The target is a GCN5 family acetyltransferase from Actinomycetes.

Target sequence: MSPRTPEPFATPRLHALPLRVEYAAEMAAVLSDPALHTFTGGLPETPESLRARYTRQTAGSPDSAELWWNWVLRSGDALVGYVQATVRGDRAEIAWVVGVPWQGRGYAGEAARGLVAYLRESGVRTVIAHIHPEHTASAAVAAGAGLTRTGEWEDGEERWGLGL

Starting minibinder sequence: GIEEQVRGLYWEDEDDEFHLKPESAEDPAILAAYQKYRRALRNHYMQVGPNDSPESKAVYAAIGDQFQAALAEILEAQ

Predicted complex (target, then binder):
Amino acid sequence: MSPRTPEPFATPRLHALPLRVEYAAEMAAVLSDPALHTFTGGLPETPESLRARYTRQTAGSPDSAELWWNWVLRSGDALVGYVQATVRGDRAEIAWVVGVPWQGRGYAGEAARGLVAYLRESGVRTVIAHIHPEHTASAAVAAGAGLTRTGEWEDGEERWGLGL
Amino acid sequence: GIEEQVRGLYWEDEDDEFHLKPESAEDPAILAAYQKYRRALRNHYMQVGPNDSPESKAVYAAIGDQFQAALAEILEAQ
Repeated sequence: MSPRTPEPFATPRLHALPLRVEYAAEMAAVLSDPALHTFTGGLPETPESLRARYTRQTAGSPDSAELWWNWVLRSGDALVGYVQATVRGDRAEIAWVVGVPWQGRGYAGEAARGLVAYLRESGVRTVIAHIHPEHTASAAVAAGAGLTRTGEWEDGEERWGLGL
Repeated sequence: GIEEQVRGLYWEDEDDEFHLKPESAEDPAILAAYQKYRRALRNHYMQVGPNDSPESKAVYAAIGDQFQAALAEILEAQ
């Protein structure tokens, strides 16, 4: 049975669009700044590498108990970032990225709140995120979406959680 | 040399994954570099799952290279 594709959702300024491979060309530019990898590491994205990644992500998890829900975020005519959820049963781990040129506008917080609302309506009961303690902007985003620190740690990141 | 000193900080399993030796973890800078390596591996896996493609193997190799370079920089600063 194929994994269910997520539905689009909107926030006051953003349209969250289910991931499609054709977004790779524009998203490569959105994700090009190495500063996005300060805490996570990783490689600069090219259009070709991102197209390959999006092909894999849109095919869904090879684990039938797991759903990969990914959205790009659109503001006006531009893609500005993405949000994602890895869903198992009624639990989801979430992440968000806003491209450097669009940071500082409250988009990450707005997107994270919209994602939490979407997950609540989808039957998710628990949301988690892993956040590096020095990444204060991400901590503020998580707090603004209702997550709180749990005191549990994984590879130098603290787990934040929210019961829905 | 520095390259041999770096390889002395960890061991490599049969899947080419690096594991920090317990005594190496006592240095906070070395531990932080290892934790960043672990996060990069996890982030890639969360995006593509188990994946044997040449593209995915190249990403895993580059993540390993970043870890080794970070360790070399730490040792040179000491």

All structures and binding effects described here come from computation, not from measurement.

## Mutant 1: Arg38Glu

Arg38, in helix 3 of the binder, lies against the target's Asp155 and forms a salt bridge with it. With glutamate here, predicted binding is far weaker, so the starting design stays. The model cannot place this mutant reliably. Reversing the charge probably turns attraction to Asp155 into repulsion.

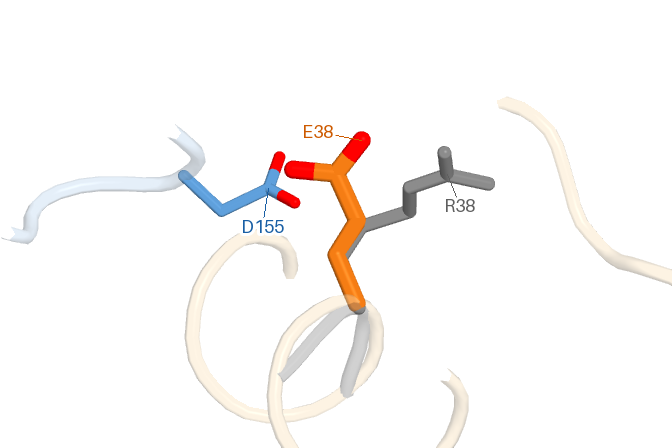
Arg38Glu laid onto the earlier design's pose, with the old side chain in gray, the new one in orange and target Asp155 in blue. Only one of the repeated predictions is pictured each time, with dashes for its possible hydrogen bonds; the text goes by what most predictions agree on, which may be fewer bonds.

## Mutant 2: Pro50Arg

The binder's Pro50 sits in the loop between helices 3 and 4, touching target Pro62. The arginine mutant is a much better predicted binder and becomes the best design so far. Arg50 makes no consistent contact with the target, so the contacts don't explain the gain. Removing proline's backbone constraint may let the loop settle more favorably.

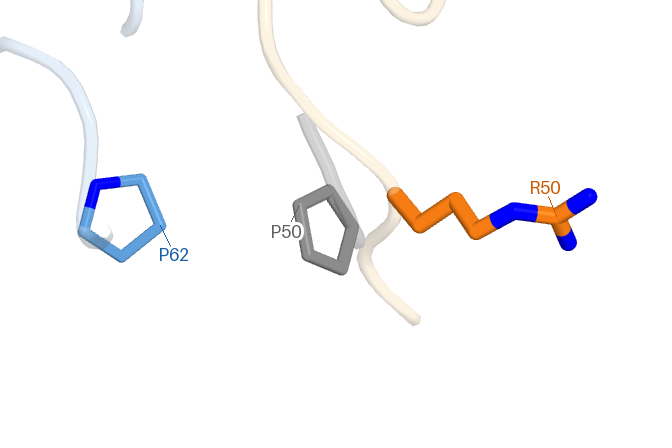
Pro50Arg, shown with target Pro62.

## Mutant 3: Arg38Asn

With Arg50 in place, a neutral amide replaces binder Arg38, the salt-bridge partner of target Asp155. This is expected to reduce affinity sharply, and the arginine is kept. Asn38 still touches Asp155 and hydrogen-bonds to it, but the ion pair is gone. Apparently a short, neutral donor cannot stand in for arginine's charge and reach.

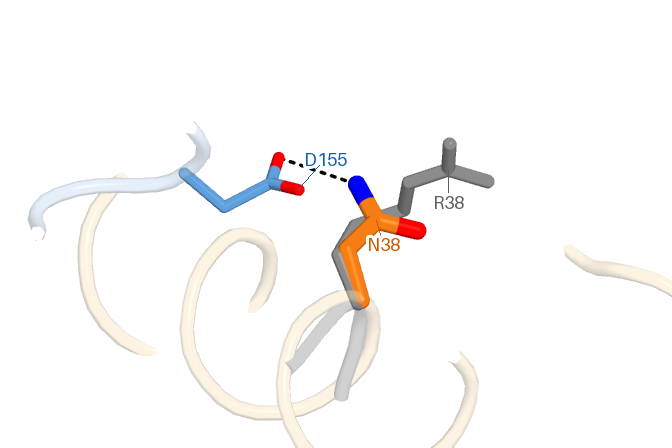
Arg38Asn beside target Asp155.

## Mutant 4: Asn51Asp

Asn51, in the binder's loop, only grazes target Arg56, and aspartate gives it a negative charge with little change in shape. By the model, the mutant is less likely to bind, and it is dropped. Yet Asp51 rests against Arg56 and forms a salt bridge, so the contacts alone don't account for the loss. The new pair may not repay the cost of desolvating the charges or disturbing the loop.

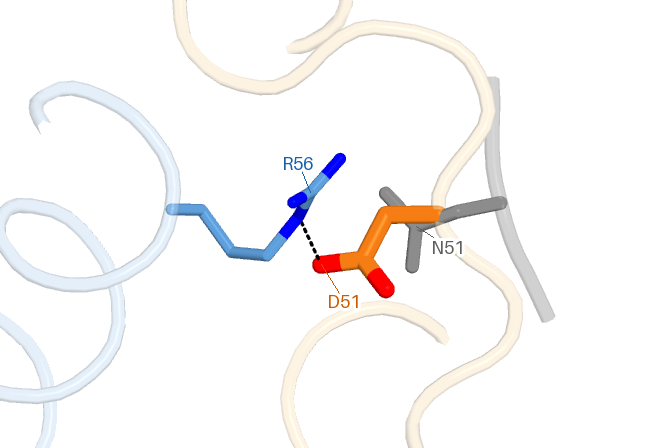
Asn51Asp with target Arg56.

## Mutant 5: Arg38Glu

Glutamate again replaces the binder arginine that pairs with target Asp155, now in the design carrying Arg50. The mutation is predicted to destabilize the complex severely and is not kept. Once more, no dependable binding mode emerges, which suggests that the altered loop cannot offset like charges facing each other.

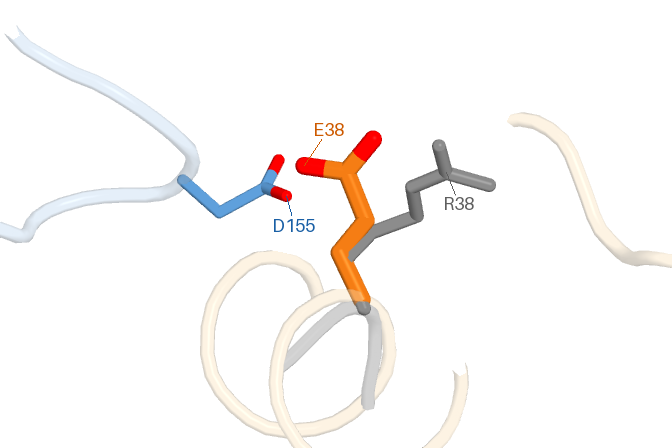
Arg38Glu superimposed on the earlier design's pose, next to target Asp155.

## Mutant 6: Asn51Thr

Threonine brings a branched, uncharged side chain to binder position 51, where asparagine brushes target Arg56. The result is a poorer predicted binder, so Asn51 stays. Thr51 makes equally little contact with Arg56, while binder Arg39 gains packing against target Asp155. Neither observation explains the decline. Since aspartate also loses ground, asparagine may simply suit the loop's conformation better.

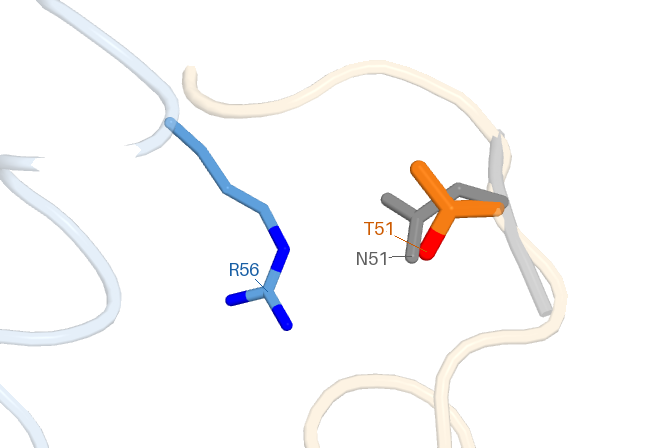
Asn51Thr near target Arg56.

## Mutant 7: Arg39Ser

From helix 3, binder Arg39 hydrogen-bonds to the backbones of target Phe39 and Asp155 and lies along Glu157. Predicted binding is much weaker with serine, and the mutation is discarded. The model finds no convincing placement for the binder. Serine is presumably too short to span these two parts of the target, and it offers their acidic surroundings no positive charge.

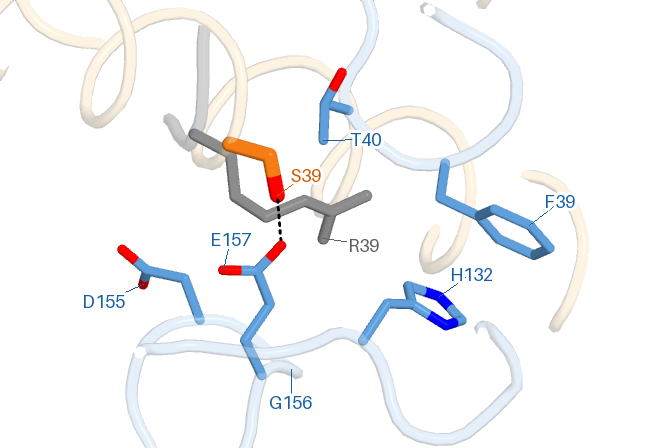
Arg39Ser among target residues including Phe39, Asp155 and Glu157.

## Mutant 8: Val48Trp

Val48, at the end of the binder's helix 3, contacts target Arg53 and Arg56. Tryptophan is expected to enhance affinity, and it joins Arg50 in the best design so far. Trp48 lies against target Ala52 and Arg53. Elsewhere, binder Arg39 gains a salt bridge to target Glu157, while binder Arg42 loses its packing against target Glu154. The broad indole probably covers this target helix better than valine can, and aromatic rings are good partners for arginine.

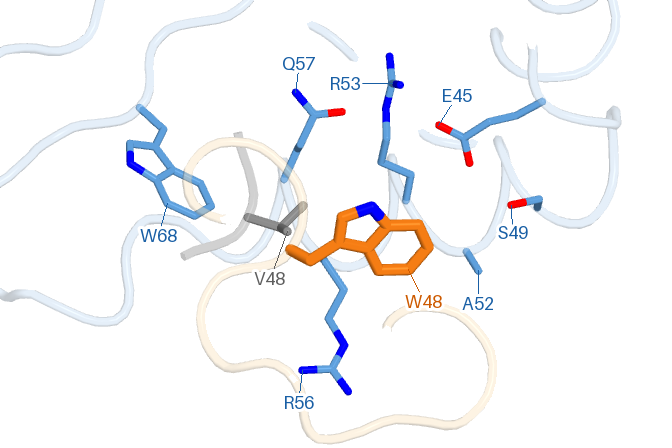
Val48Trp with nearby target residues, including Ala52, Arg53 and Arg56.

## Mutant 9: Trp48Thr

Threonine replaces the binder's new tryptophan, which covers target Ala52 and Arg53. The model rates this mutant far less likely to bind, and Trp48 is retained. There is no trustworthy pose to inspect, but a small, polar side chain would be expected to give up most of the ring's packing surface.

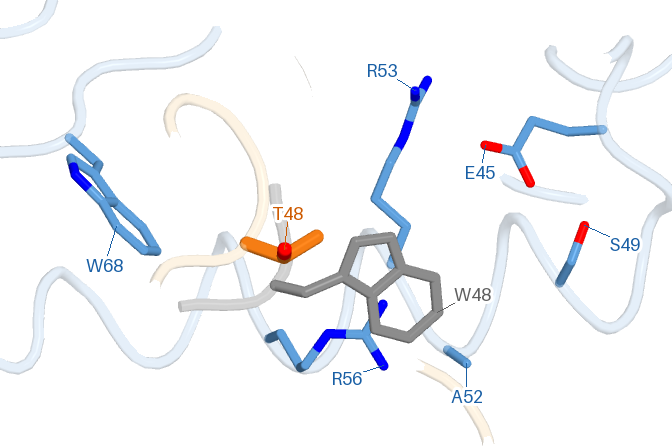
Trp48Thr with target Ala52, Arg53, Arg56 and their neighbors.

## Mutant 10: Gln47Thr

The adjacent binder residue, Gln47, reaches from helix 3 to target Arg53 and Gln57. Threonine makes a much poorer predicted binder, so glutamine remains. The modelled complex is too uncertain to show new contacts. Threonine likely falls short of these partners, and its branching near the backbone is less comfortable in a helix.

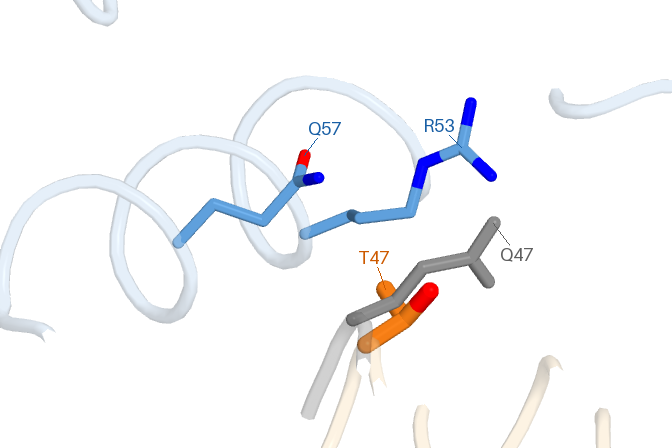
Gln47Thr with target Arg53 and Gln57.

## Mutant 11: Ala40Gly

Binder Ala40, in helix 3, sits against target Gly41, and glycine removes its methyl group. This is predicted to destabilize the complex and is not carried forward. Gly40 only skims target Thr40, and the surrounding contacts shift. Binder Lys36 trades target Gly41 for Phe39, and binder Gln47 loses target Gln57. Meanwhile, binder Tyr45 gains a hydrogen bond to target Glu66, and binder Arg50 meets target Pro62. The methyl probably helps both to seat the helix and to keep it folded.

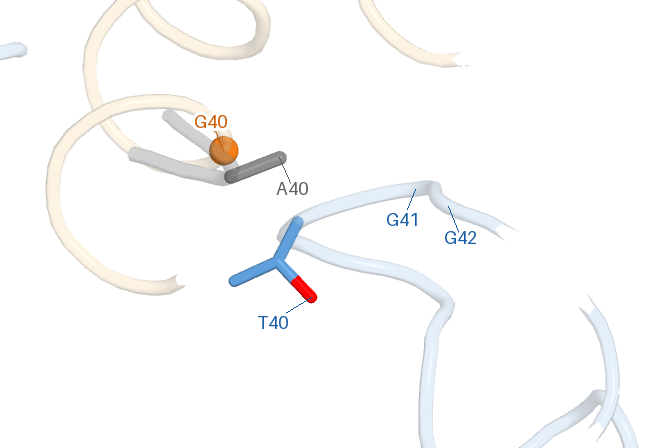
Ala40Gly beside target Thr40, Gly41 and Gly42.

## Mutant 12: Met46Arg

Met46, in the binder's helix 3, nestles against target Trp68 and Thr86. With arginine, predicted binding is stronger, and the best design so far now carries Met46Arg + Val48Trp + Pro50Arg. Arg46 exchanges that packing for a salt bridge to target Glu93. Binder Arg42 switches its own salt bridge from Glu93 to target Asp155, and binder Asn51 settles against target Arg56. The likely benefit is fuller pairing of the target's acidic cluster.

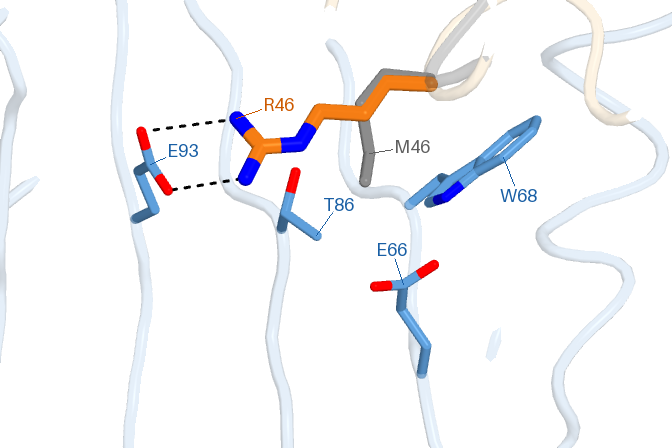
Met46Arg with target Glu66, Trp68, Thr86 and Glu93.

## Mutant 13: Gln66Arg

In helix 4, binder Gln66 touches target Gly42 and hydrogen-bonds to its backbone. Arginine here is expected to reduce affinity, so Gln66 is kept. Arg66 bonds instead to the backbone of target Gly41 and leans on Leu43. Glutamine may fit this loop better, whereas arginine brings in a charge without finding an acidic partner.

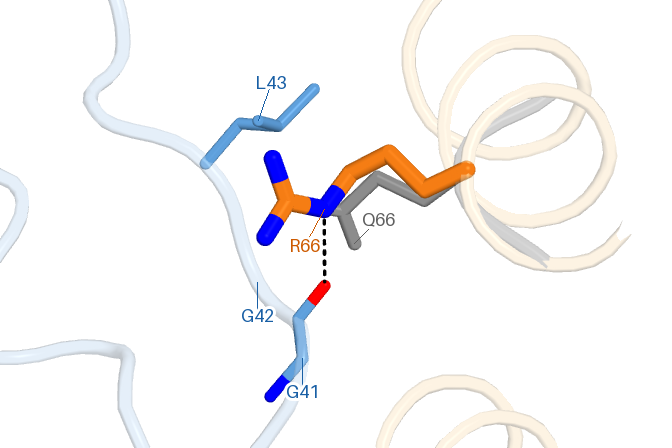
Gln66Arg alongside target Gly41, Gly42 and Leu43.

## Mutant 14: Ala40Val

Binder Ala40 lies against target Gly41 and, in the best design so far, shares a main-chain hydrogen bond with target Thr40. Valine leaves the design far less likely to bind, by the model, and alanine stays. No reliable arrangement of the complex is found. With the backbones so close, valine probably crowds the target loop. Taken with the glycine result, this suggests room for about one methyl group.

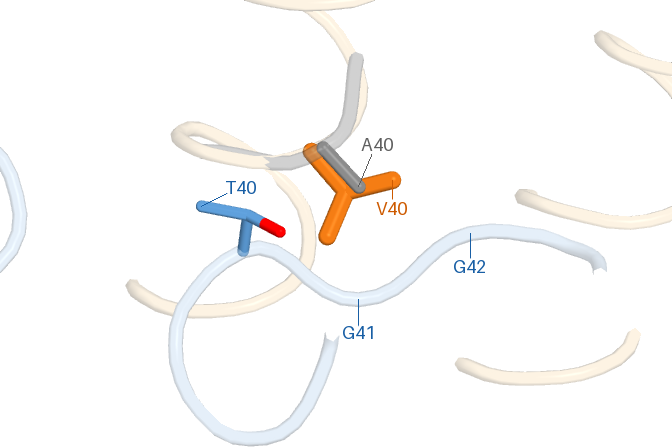
Ala40Val with the target loop residues Thr40, Gly41 and Gly42.

## Mutant 15: Trp48Val

This mutation restores the original valine in place of binder Trp48, which covers target Ala52 and Arg53 and hydrogen-bonds through its backbone to target Arg56. Predicted binding is weaker, so tryptophan is retained. Val48 contacts Arg53 and Arg56, and binder Ser53 gains a hydrogen bond to Arg56, but binder Arg39 loses its salt bridge to target Glu157. That bridge appeared with tryptophan, so the ring may help position the whole helix. Valine costs less than the similarly sized threonine did, hinting that nonpolar character matters too, although the backgrounds differ at position 46.

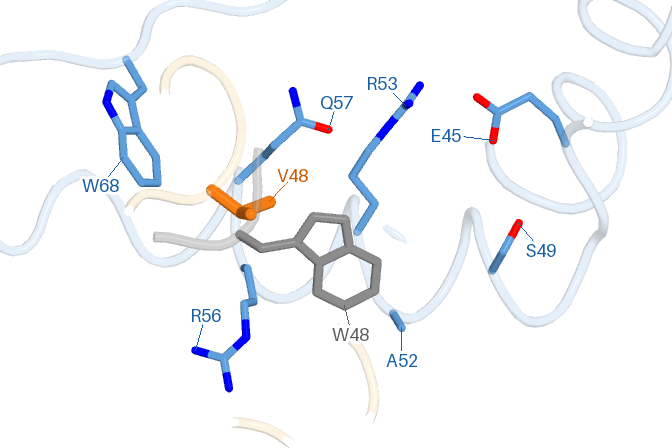
Trp48Val with surrounding target residues, including Ala52, Arg53 and Arg56.

## What this target wants from a binder

The best design overall is Met46Arg + Val48Trp + Pro50Arg, a far better predicted binder than the starting design, with a confidently modelled interface.

Final sequence: GIEEQVRGLYWEDEDDEFHLKPESAEDPAILAAYQKYRRALRNHYRQWGRNDSPESKAVYAAIGDQFQAALAEILEAQ

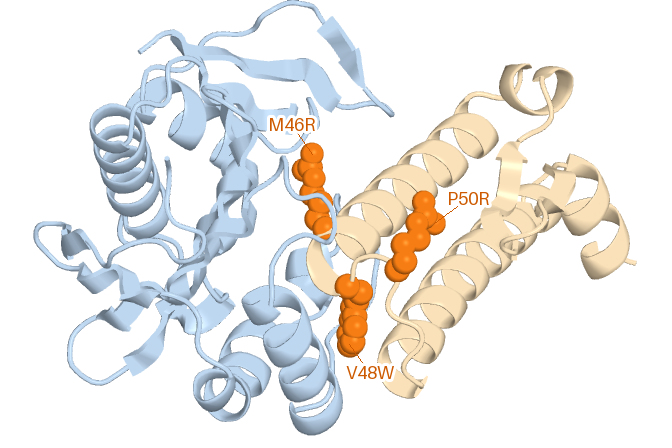
The whole final complex, with the target in pale blue, the binder in pale orange and the side chains from Met46Arg + Val48Trp + Pro50Arg as orange spheres.

The predictions favor a row of arginines on binder helix 3 facing the target's acidic residues. Arg38 pairs with target Asp155, Arg39 with Glu157 and nearby backbone, Arg42 with Glu154 and Asp155, and Arg46 with Glu93. The role of Arg42 rests on contacts alone, since it is never mutated.

Against the target helix bearing Ala52, Arg53 and Gln57, the model prefers glutamine's long, polar side chain at binder position 47 and a large aromatic at 48. Along the target loop from Thr40 to Gly42, it prefers alanine at binder position 40 and neutral glutamine at 66. In the binder's own loop, it strongly favors arginine over proline at 50 and prefers asparagine at 51, for reasons the contacts leave open.

The predictions argue most against acidic or short neutral residues at binder position 38, serine at 39, valine's extra bulk at 40, and threonine at 47 or 48. Glycine at 40 and arginine at 66 also reduce predicted affinity. As Asp51 shows, a new salt bridge alone does not guarantee a better predicted binder.